# Reshaping a nanobody against a gephyrin-like target

The target is a gephyrin-like protein from a bony vertebrate, possibly a single domain of it. Its binding site combines largely hydrophobic and aromatic strand residues with neighboring loops bearing prolines and arginines. The binder is a 119-residue nanobody, numbered sequentially rather than by an antibody scheme. All structures and outcomes here are computed, and none has been checked by experiment.

Target sequence: MQGILDPRPTIIKARLSCDVKLDPRPEYHRCILTWHHQEPLPWAQSTGTQMSSRLMSMRSANGLLMLPPKTEQYVELHKGEVVDVMVIGRL

Starting nanobody: QVQLVESGGGLVQAGGSLRLSCAASGSTISDYLAGWYRQAPGKQRELVAAIPNDGDTLYADSVKGRFTISRDNAKNTVYLQMNSLKPGDTAVYYCNLVQMRTRTLTQYWGQGTQVTVSS

The two are predicted to dock like this:
């Protein structure tokens, strides 16, 4: 036990900061995870297009927002919905 | 059931190069986000690089410009080309596949391959 760090989860739960339309394929968007005081889940804010997000993530992005594919009944996610985010940097 | 087998690790001098391979079996990788993670002794597992089937690759800041992730869906294999290796890159490297379905996120992990970079 001593000398073994508990691994942090690679993929965590977060709340979506803005509505997002889903694509027929899964999509992965750079995002910024922000914890608000005493809230159990962070908020994930997408940093824009993948090219713009790449530049911003070199300075601030710490997550990869993981979006499911759309279905006939489920074409978008709304602000506040719980989503999966892959951690890509120090939180 | 998907299985992932990493290979290509080993001992290398600083400044050297290695190419890691991750062979998948049990399913095609075309619907997966493929990735490489690493874990050094006493540290948390961290993302190194990720490549979706469509879209841009992702790299940890510590490896940008030095490492290149790629995939060959026909060979069902994911690669990590590691150049300009530093002692700080010493870790066990794990291949990972993630599948996003409407209500399900599924992950598969390899057993890892050791990379040791001597100064």
């Amino acid at each position: 036990m001593q000398g073994i760090l508990d691994p942090r989860p690679t993929i965590i739960k977060a709340r979506l900061s803005c509505d997002v339309k889903l694509d027929p394929r899964p999509e992965y968007h750079r995002c910024i995870l922000t914890w608000h005081h005493q809230e159990p889940l962070p908020w994930a804010q997408s940093t824009g297009t993948q090219m713009s997000s790449r530049l911003m993530s070199m300075r601030s992005a710490n997550g990869l927002l993981m979006l499911p594919p759309k279905t006939e009944q489920y074409v978008e996610l709304h602000k506040g919905e719980v989503v999966d985010v892959m951690v890509i940097g120090r939180l | 059931q998907v299985q992932l087998v990493e290979s290509g690790g080993g001992l290398v001098q600083a400044g050297g190069s290695l190419r890691l391979s991750c062979a998948a079996s049990g399913s095609t990788i075309s619907d997966y986000l493929a990735g490489w993670y690493r874990q050094a002794p006493g540290k948390q597992r961290e993302l190194v690089a990720a490549i979706p089937n469509d879209g841009d690759t992702l790299y940890a800041d510590s490896v940008k410009g030095r490492f290149t992730i790629s995939r060959d869906n026909a060979k069902n294999t994911v690669y990590l080309q590691m150049n300009s290796l530093k002692p700080g890159d010493t870790a066990v490297y794990y291949c990972n596949l993630v599948q996003m379905r409407t209500r399900t996120l599924t992950q598969y992990w390899g057993q890892g391959t050791q990379v040791t970079v001597s100064s």

In the starting model, the binder's CDR3 lies across target Ile11, Pro26, Tyr28, Met66 and Pro68. CDR1 and CDR2 gather around target Tyr28, and the framework reaches target Arg8, Thr10, Met86 and Ile88. Every swap is made in the binder, on the running best.

## 1. Gly55Asp + Met100Phe + Leu105Asn

Our calculations indicate that Gly55Asp + Met100Phe + Leu105Asn disfavors complex formation, and no reliable pose emerges. In CDR3, Met100 had rested on target Pro26, Tyr28, Met66 and Pro68, and Leu105 on target Ile11, Met66 and Asp84; Gly55 in CDR2 had no stable contact. A rigid ring or a polar amide may suit this mostly nonpolar surface poorly, but the swaps cannot be separated.

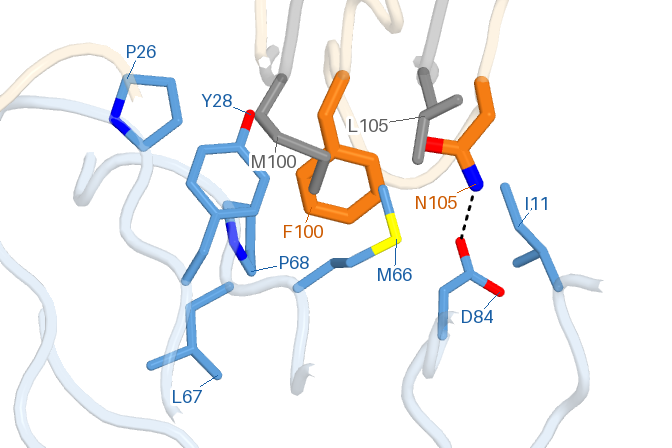
Met100Phe and Leu105Asn near target Ile11, Tyr28 and Met66, with old side chains gray, new ones orange and target residues blue. Dashes in these pictures mark polar contacts in a single prediction; the text follows the consensus of the predictions, so the two can differ.

## 2. Leu33Gly + Asp54Glu

The computed verdict on Leu33Gly + Asp54Glu is strongly detrimental, and the model cannot place the binder with confidence. Glycine removes the CDR1 side chain that leaned on target Tyr28, while glutamate lengthens the CDR2 acid that paired with target Arg25. Either could be responsible.

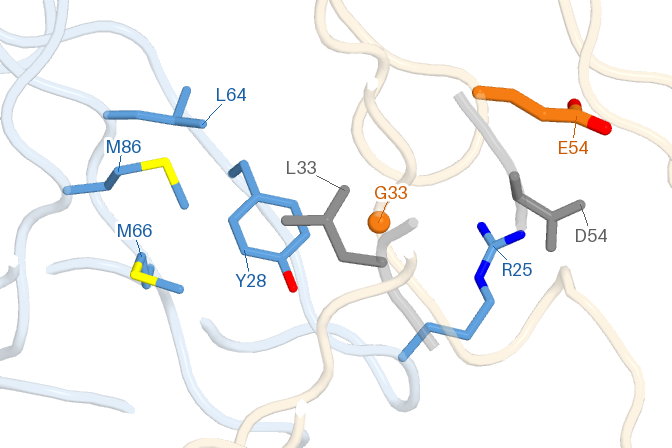
Leu33Gly and Asp54Glu with target Arg25, Tyr28 and Met66.

## 3. Pro52Ile + Met100Ile + Thr102Gly

If tested, Pro52Ile + Met100Ile + Thr102Gly is expected to come out about level with the running best, which is retained. Ile52 meets target Tyr28 as proline did, Ile100 keeps methionine's partners except target Met66, and Gly102 gives up target Thr71 and only grazes Pro68 and Pro69. The pose shifts, breaking the salt bridge from binder Asp54 to target Arg25 and bringing binder Arg45 against target Pro7. Gains and losses may cancel.

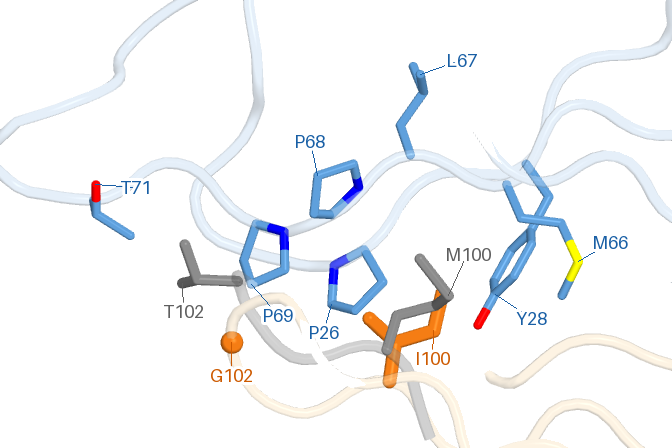
Met100Ile and Thr102Gly with target Pro26, Tyr28, Pro68 and Thr71.

## 4. Val98Leu

Under Val98Leu, predicted affinity goes down. Valine in CDR3 touches target Ile11 and Met66, whereas leucine keeps only Met66. The binder shifts toward target Pro7 and Pro9, and framework Gln44 loses its hydrogen bond to target Arg8. The longer side chain probably fits this spot less well.

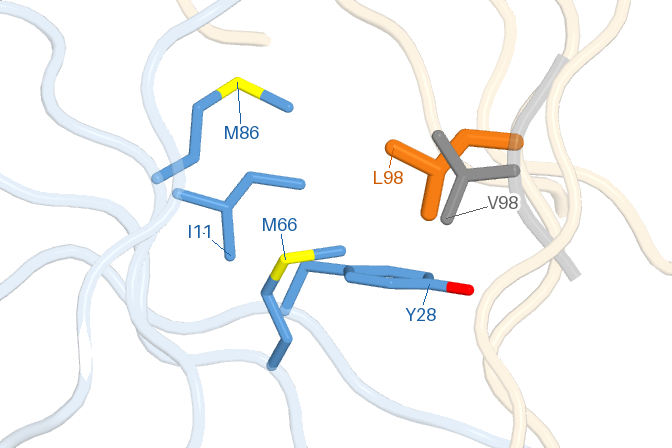
Val98Leu with target Ile11, Tyr28, Met66 and Met86.

## 5. Met100Ile

Against the running best, Met100Ile wins on predicted affinity and is carried forward. Isoleucine keeps target Pro26 and Pro68 and exchanges Tyr28 and Met66 for Leu67 and Asp84, while binder Thr102 leaves target Thr71. A branched, less flexible hydrophobe may cost less to fix in place. The swaps accompanying it in step 3 apparently offset this benefit.

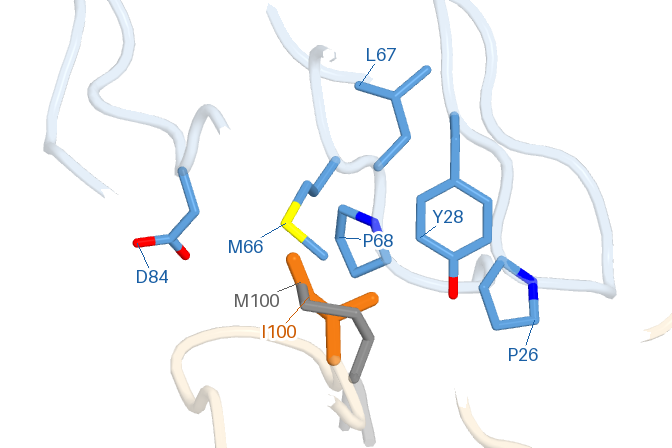
Met100Ile with target Pro26, Leu67, Pro68 and Asp84.

## 6. Leu58Met + Leu105Asn

Our calculations indicate that Leu58Met + Leu105Asn strongly disfavors complex formation. Position 58 in CDR2 moves from target Leu55 and Ile88 to Leu64. Asn105 hydrogen-bonds to target Asp84 but abandons Ile11, and the shifted pose loses the bond from binder Gln44 to target Arg8. Both variants carrying Asn105 fare badly, suggesting that a polar bond cannot replace nonpolar packing here, although neither isolates it.

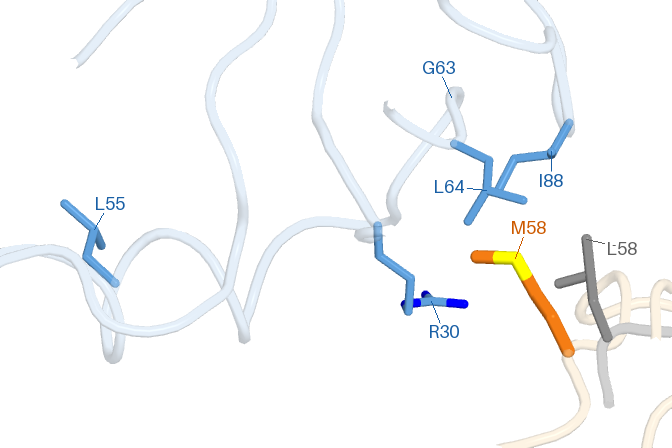
Leu58Met with target Leu55, Leu64 and Ile88.

## 7. Asp56Glu

The computed verdict on Asp56Glu is inconsequential, so aspartate stays. This CDR2 residue only brushes target Ser53, Arg54 and Leu55, and glutamate finds no lasting partner. In this pose there seems little to gain or lose.

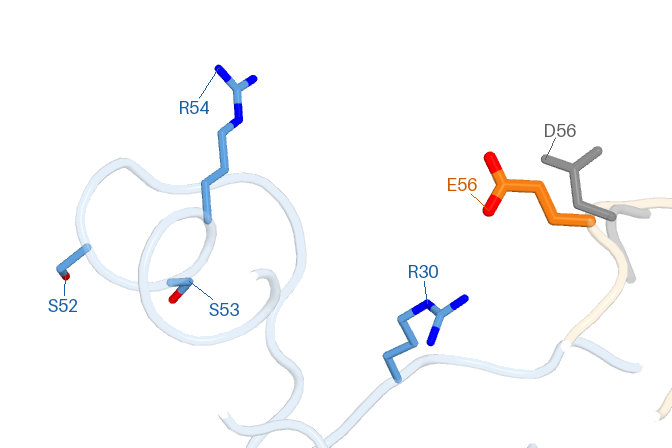
Asp56Glu with target Arg30, Ser53 and Arg54.

## 8. Thr28Ser + Leu58Ile

If tested, Thr28Ser + Leu58Ile is expected to come out ahead, and it becomes the running best. Binder position 28, in CDR1, has no persistent contact with either side chain. Ile58 settles on target Leu64 in place of Leu55 and Ile88, and binder Arg103 gains a hydrogen bond to target Tyr74. Ile58 is the likelier contributor, but Met58 also reached Leu64, so that contact alone guarantees nothing.

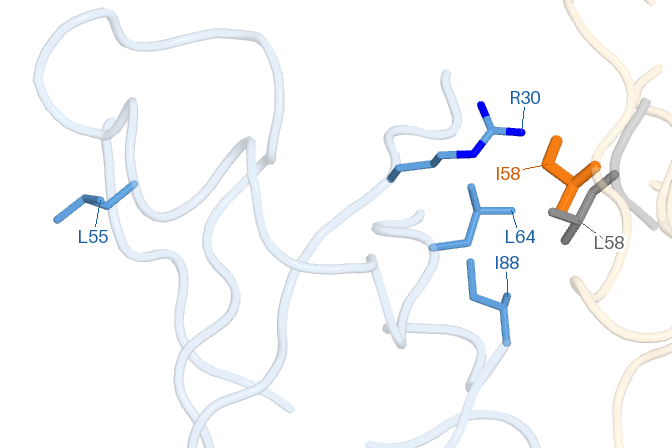
Leu58Ile with target Leu55, Leu64 and Ile88.

## 9. Asp54Trp + Ile58Tyr

Under Asp54Trp + Ile58Tyr, predicted affinity falls sharply and no dependable pose remains. Tryptophan cannot reproduce the salt bridge to target Arg25, and tyrosine puts a large ring where isoleucine met target Leu64. Lost charge pairing and crowding in CDR2 are both plausible causes.

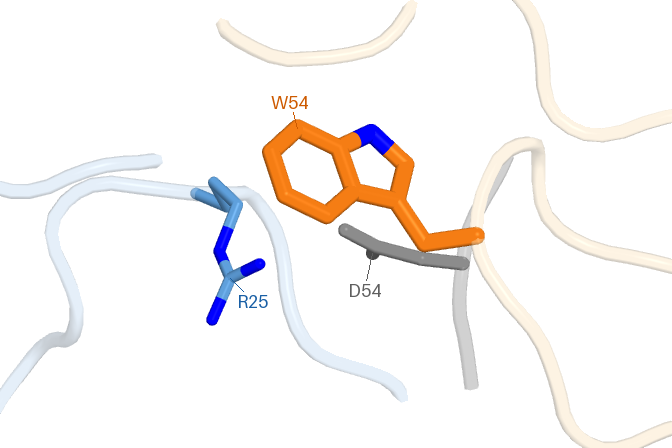
Asp54Trp beside target Arg25, with the variant laid onto the earlier design's pose.

## 10. Pro52Ile + Gln99Glu

Against the running best, Pro52Ile + Gln99Glu loses on predicted affinity. The binder adopts a different pose, with Ile52 on target Leu64 where proline had met Tyr28. Position 99 in CDR3 makes no sustained contact before or after. The contacts do not reveal which swap moves the binder.

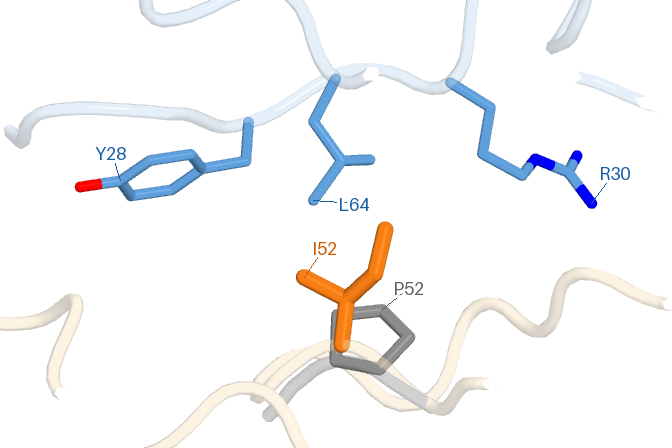
Pro52Ile with target Tyr28, Arg30 and Leu64, with the old binder laid onto the new pose.

## 11. Leu33Asn + Ile58Gln + Arg101Met

Our calculations indicate that Leu33Asn + Ile58Gln + Arg101Met strongly disfavors complex formation, leaving the pose unresolved. Leu33 had covered target Tyr28 and Met86, and Ile58 target Leu64, while Arg101 in CDR3 merely skimmed target Pro68 and Pro69. Burying amides without partners is costly, so the first two swaps are the likelier causes.

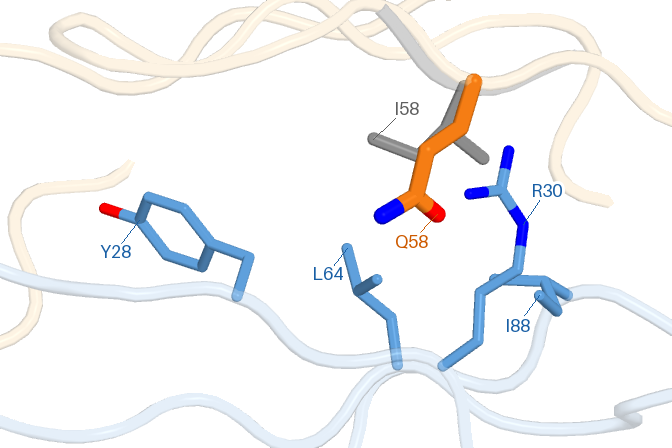
Ile58Gln with target Arg30, Leu64 and Ile88, with the variant laid onto the earlier design's pose.

## 12. Pro52Ile + Gln99Glu + Thr102Gly

The computed verdict on Pro52Ile + Gln99Glu + Thr102Gly is beneficial, and all three swaps are carried forward. Ile52 stays on target Tyr28, Glu99 remains without a partner, and Gly102 leaves target Tyr74 to sit lightly by Pro68 and Pro69. Binder Tyr32 gains target Pro26, binder Asn53 bonds to that proline's backbone, and binder Leu33 reaches target Met66. Binder Asp54 and Arg103 lose their bonds to target Arg25 and Tyr74, respectively.

Only Thr102Gly distinguishes this variant from step 10, so glycine makes the difference in this background, perhaps by letting CDR3 relax.

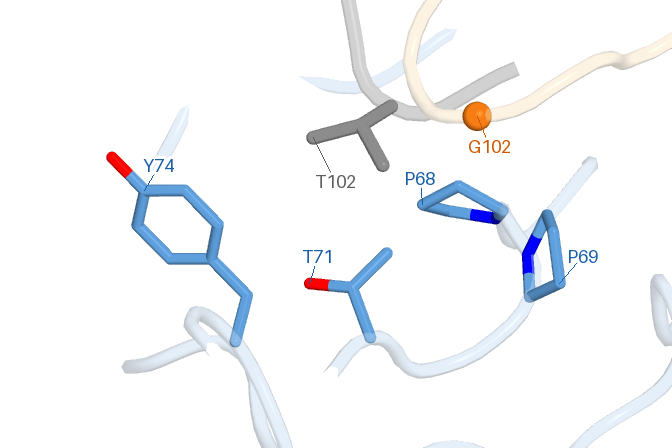
Thr102Gly with target Pro68, Pro69, Thr71 and Tyr74.

## 13. Leu33Met

If tested, Leu33Met is expected to come out behind the running best. Methionine keeps leucine's contacts with target Tyr28, Met66 and Met86 and adds Leu64, but the backbone hydrogen bond to Tyr28 disappears. Binder Gln44 also releases target Arg8 as binder Arg45 bonds to the nearby target backbone. The extra reach seems to disturb the wider fit.

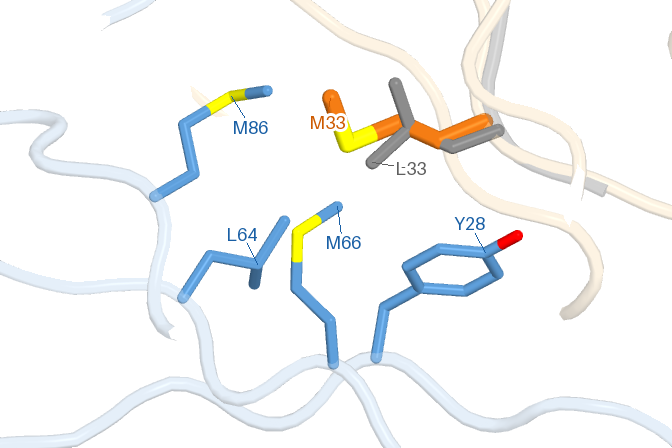
Leu33Met with target Tyr28, Leu64, Met66 and Met86.

## 14. Asp56Thr

Under Asp56Thr, predicted affinity drops. Unlike in step 7, binder Asp56 now forms a salt bridge with target Arg30, and neutral threonine makes no stable contact. The missing charge pair is the probable cause, showing how a peripheral residue can come to matter as a design changes.

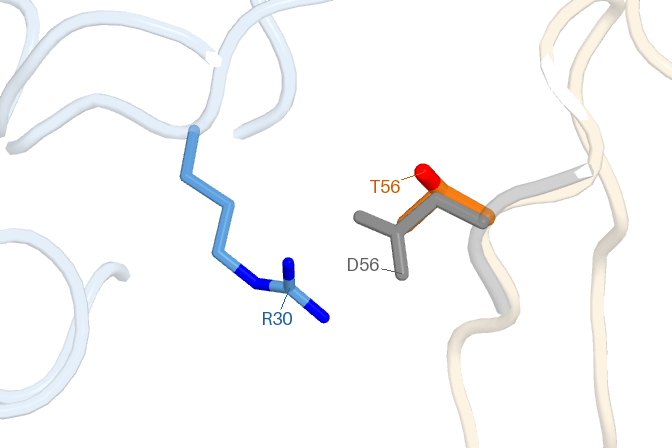
Asp56Thr beside target Arg30.

## 15. Asp56Phe

Against the running best, Asp56Phe loses heavily on predicted affinity. The ring lies against target Arg30 but cannot form a salt bridge. Binder Thr57 also loses its backbone hydrogen bond to that arginine, and binder Gln44 its bond to target Arg8. Bulk appears to compound the loss of charge.

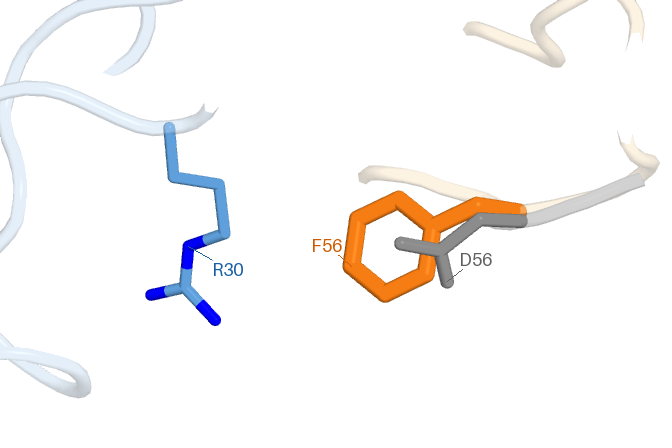
Asp56Phe beside target Arg30.

## 16. Gly102Ala + Arg103Tyr

Our calculations indicate that Gly102Ala + Arg103Tyr strongly disfavors complex formation. Ala102 touches the target only faintly, at Pro68 and Thr71, and Tyr103 loses arginine's packing on target Pro68. Farther away, binder Leu33 slips from target Met66 to Leu64, and binder Tyr37 leaves target Thr10 and Met86 for Pro9. Either swap may reshape CDR3 enough to unsettle these contacts.

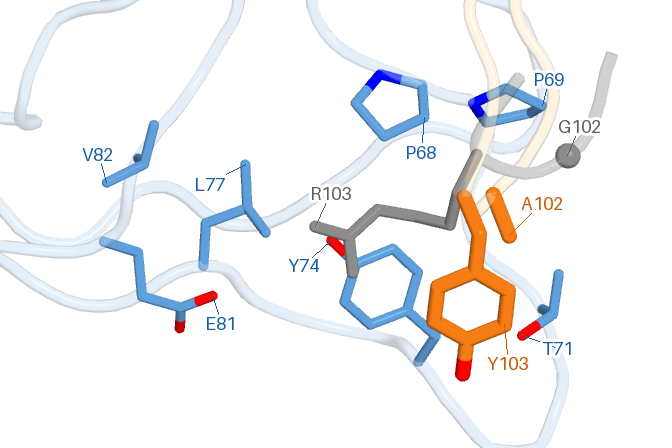
Gly102Ala and Arg103Tyr with target Pro68, Thr71 and Tyr74.

## 17. Asp31Ala

The computed verdict on Asp31Ala is inconsequential, and the running best stands. Aspartate in CDR1 lies at the fringe of target Pro26 and Tyr28, and alanine still grazes Pro26. The acid appears to contribute little.

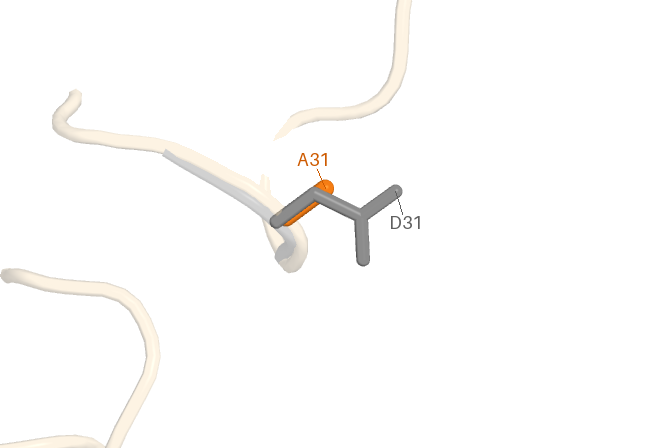
Asp31Ala, with no target residue close enough to be drawn.

## 18. Ile29Val + Asn53Pro + Asp56Glu

If tested, Ile29Val + Asn53Pro + Asp56Glu is expected to trail the running best. Position 29 in CDR1 stays clear of the target, and Glu56 preserves the salt bridge to target Arg30. Pro53 still meets target Tyr28 but cannot donate asparagine's hydrogen bond to the Pro26 backbone, and binder Tyr32 also leaves Pro26. That makes Asn53Pro the leading suspect, though it is not tried alone.

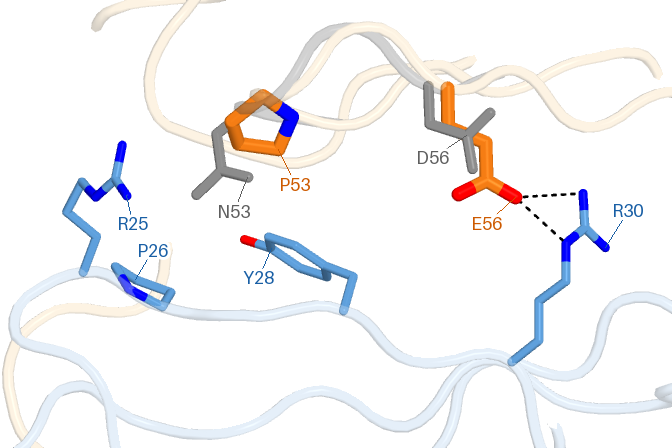
Asn53Pro and Asp56Glu with target Pro26, Tyr28 and Arg30.

## 19. Leu33Phe

Under Leu33Phe, predicted affinity declines. Phenylalanine keeps leucine's contacts, including the backbone bond to target Tyr28, and adds target Leu64; binder Asp31 also pairs with target Arg25. However, framework Tyr37 and Leu47 both lose target Met86, and Gln44 no longer rests on target Arg8. As with methionine, a longer side chain seems to gain locally at the framework's expense.

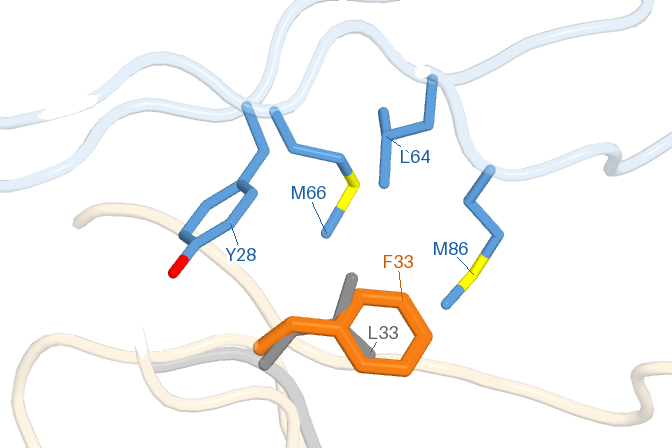
Leu33Phe with target Tyr28, Leu64, Met66 and Met86.

## The resulting design

The best design overall comes from step 12 and carries Thr28Ser + Pro52Ile + Leu58Ile + Gln99Glu + Met100Ile + Thr102Gly. It is predicted to bind far better than the start, with a confidently modelled interface.

Final nanobody: QVQLVESGGGLVQAGGSLRLSCAASGSSISDYLAGWYRQAPGKQRELVAAIINDGDTIYADSVKGRFTISRDNAKNTVYLQMNSLKPGDTAVYYCNLVEIRGRTLTQYWGQGTQVTVSS

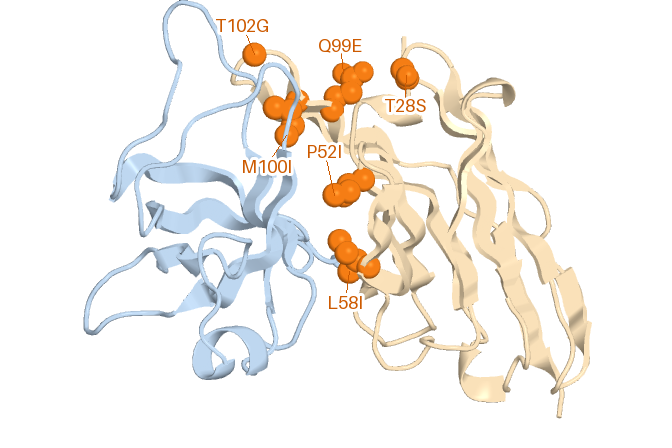
The final complex, with the target pale blue, the binder pale orange and side chains that differ from the start as orange spheres.

## What this target wants

The predictions favor aliphatic side chains of closely matched size over target Ile11, Tyr28, Leu64, Met66 and Pro68. On the binder, single swaps support Leu33 over methionine or phenylalanine, Val98 over leucine, and Ile100 over methionine. Ile52, Ile58 and Leu105 complete this surface, though the evidence for them comes from combined swaps.

Around that core, the models favor an acid at binder position 56 facing target Arg30, a hydrogen-bond donor at 53 for the target Pro26 backbone, and glycine at 102, in the company of Ile52 and Glu99, beside Arg103. The framework matters too: several weaker variants loosen binder Gln44 from target Arg8, or binder Tyr37 from target Thr10 or Met86.

The predictions argue against polar replacements in the hydrophobic core, neutral or bulky residues at 56, and larger side chains that add a local contact while displacing the rest of the binder.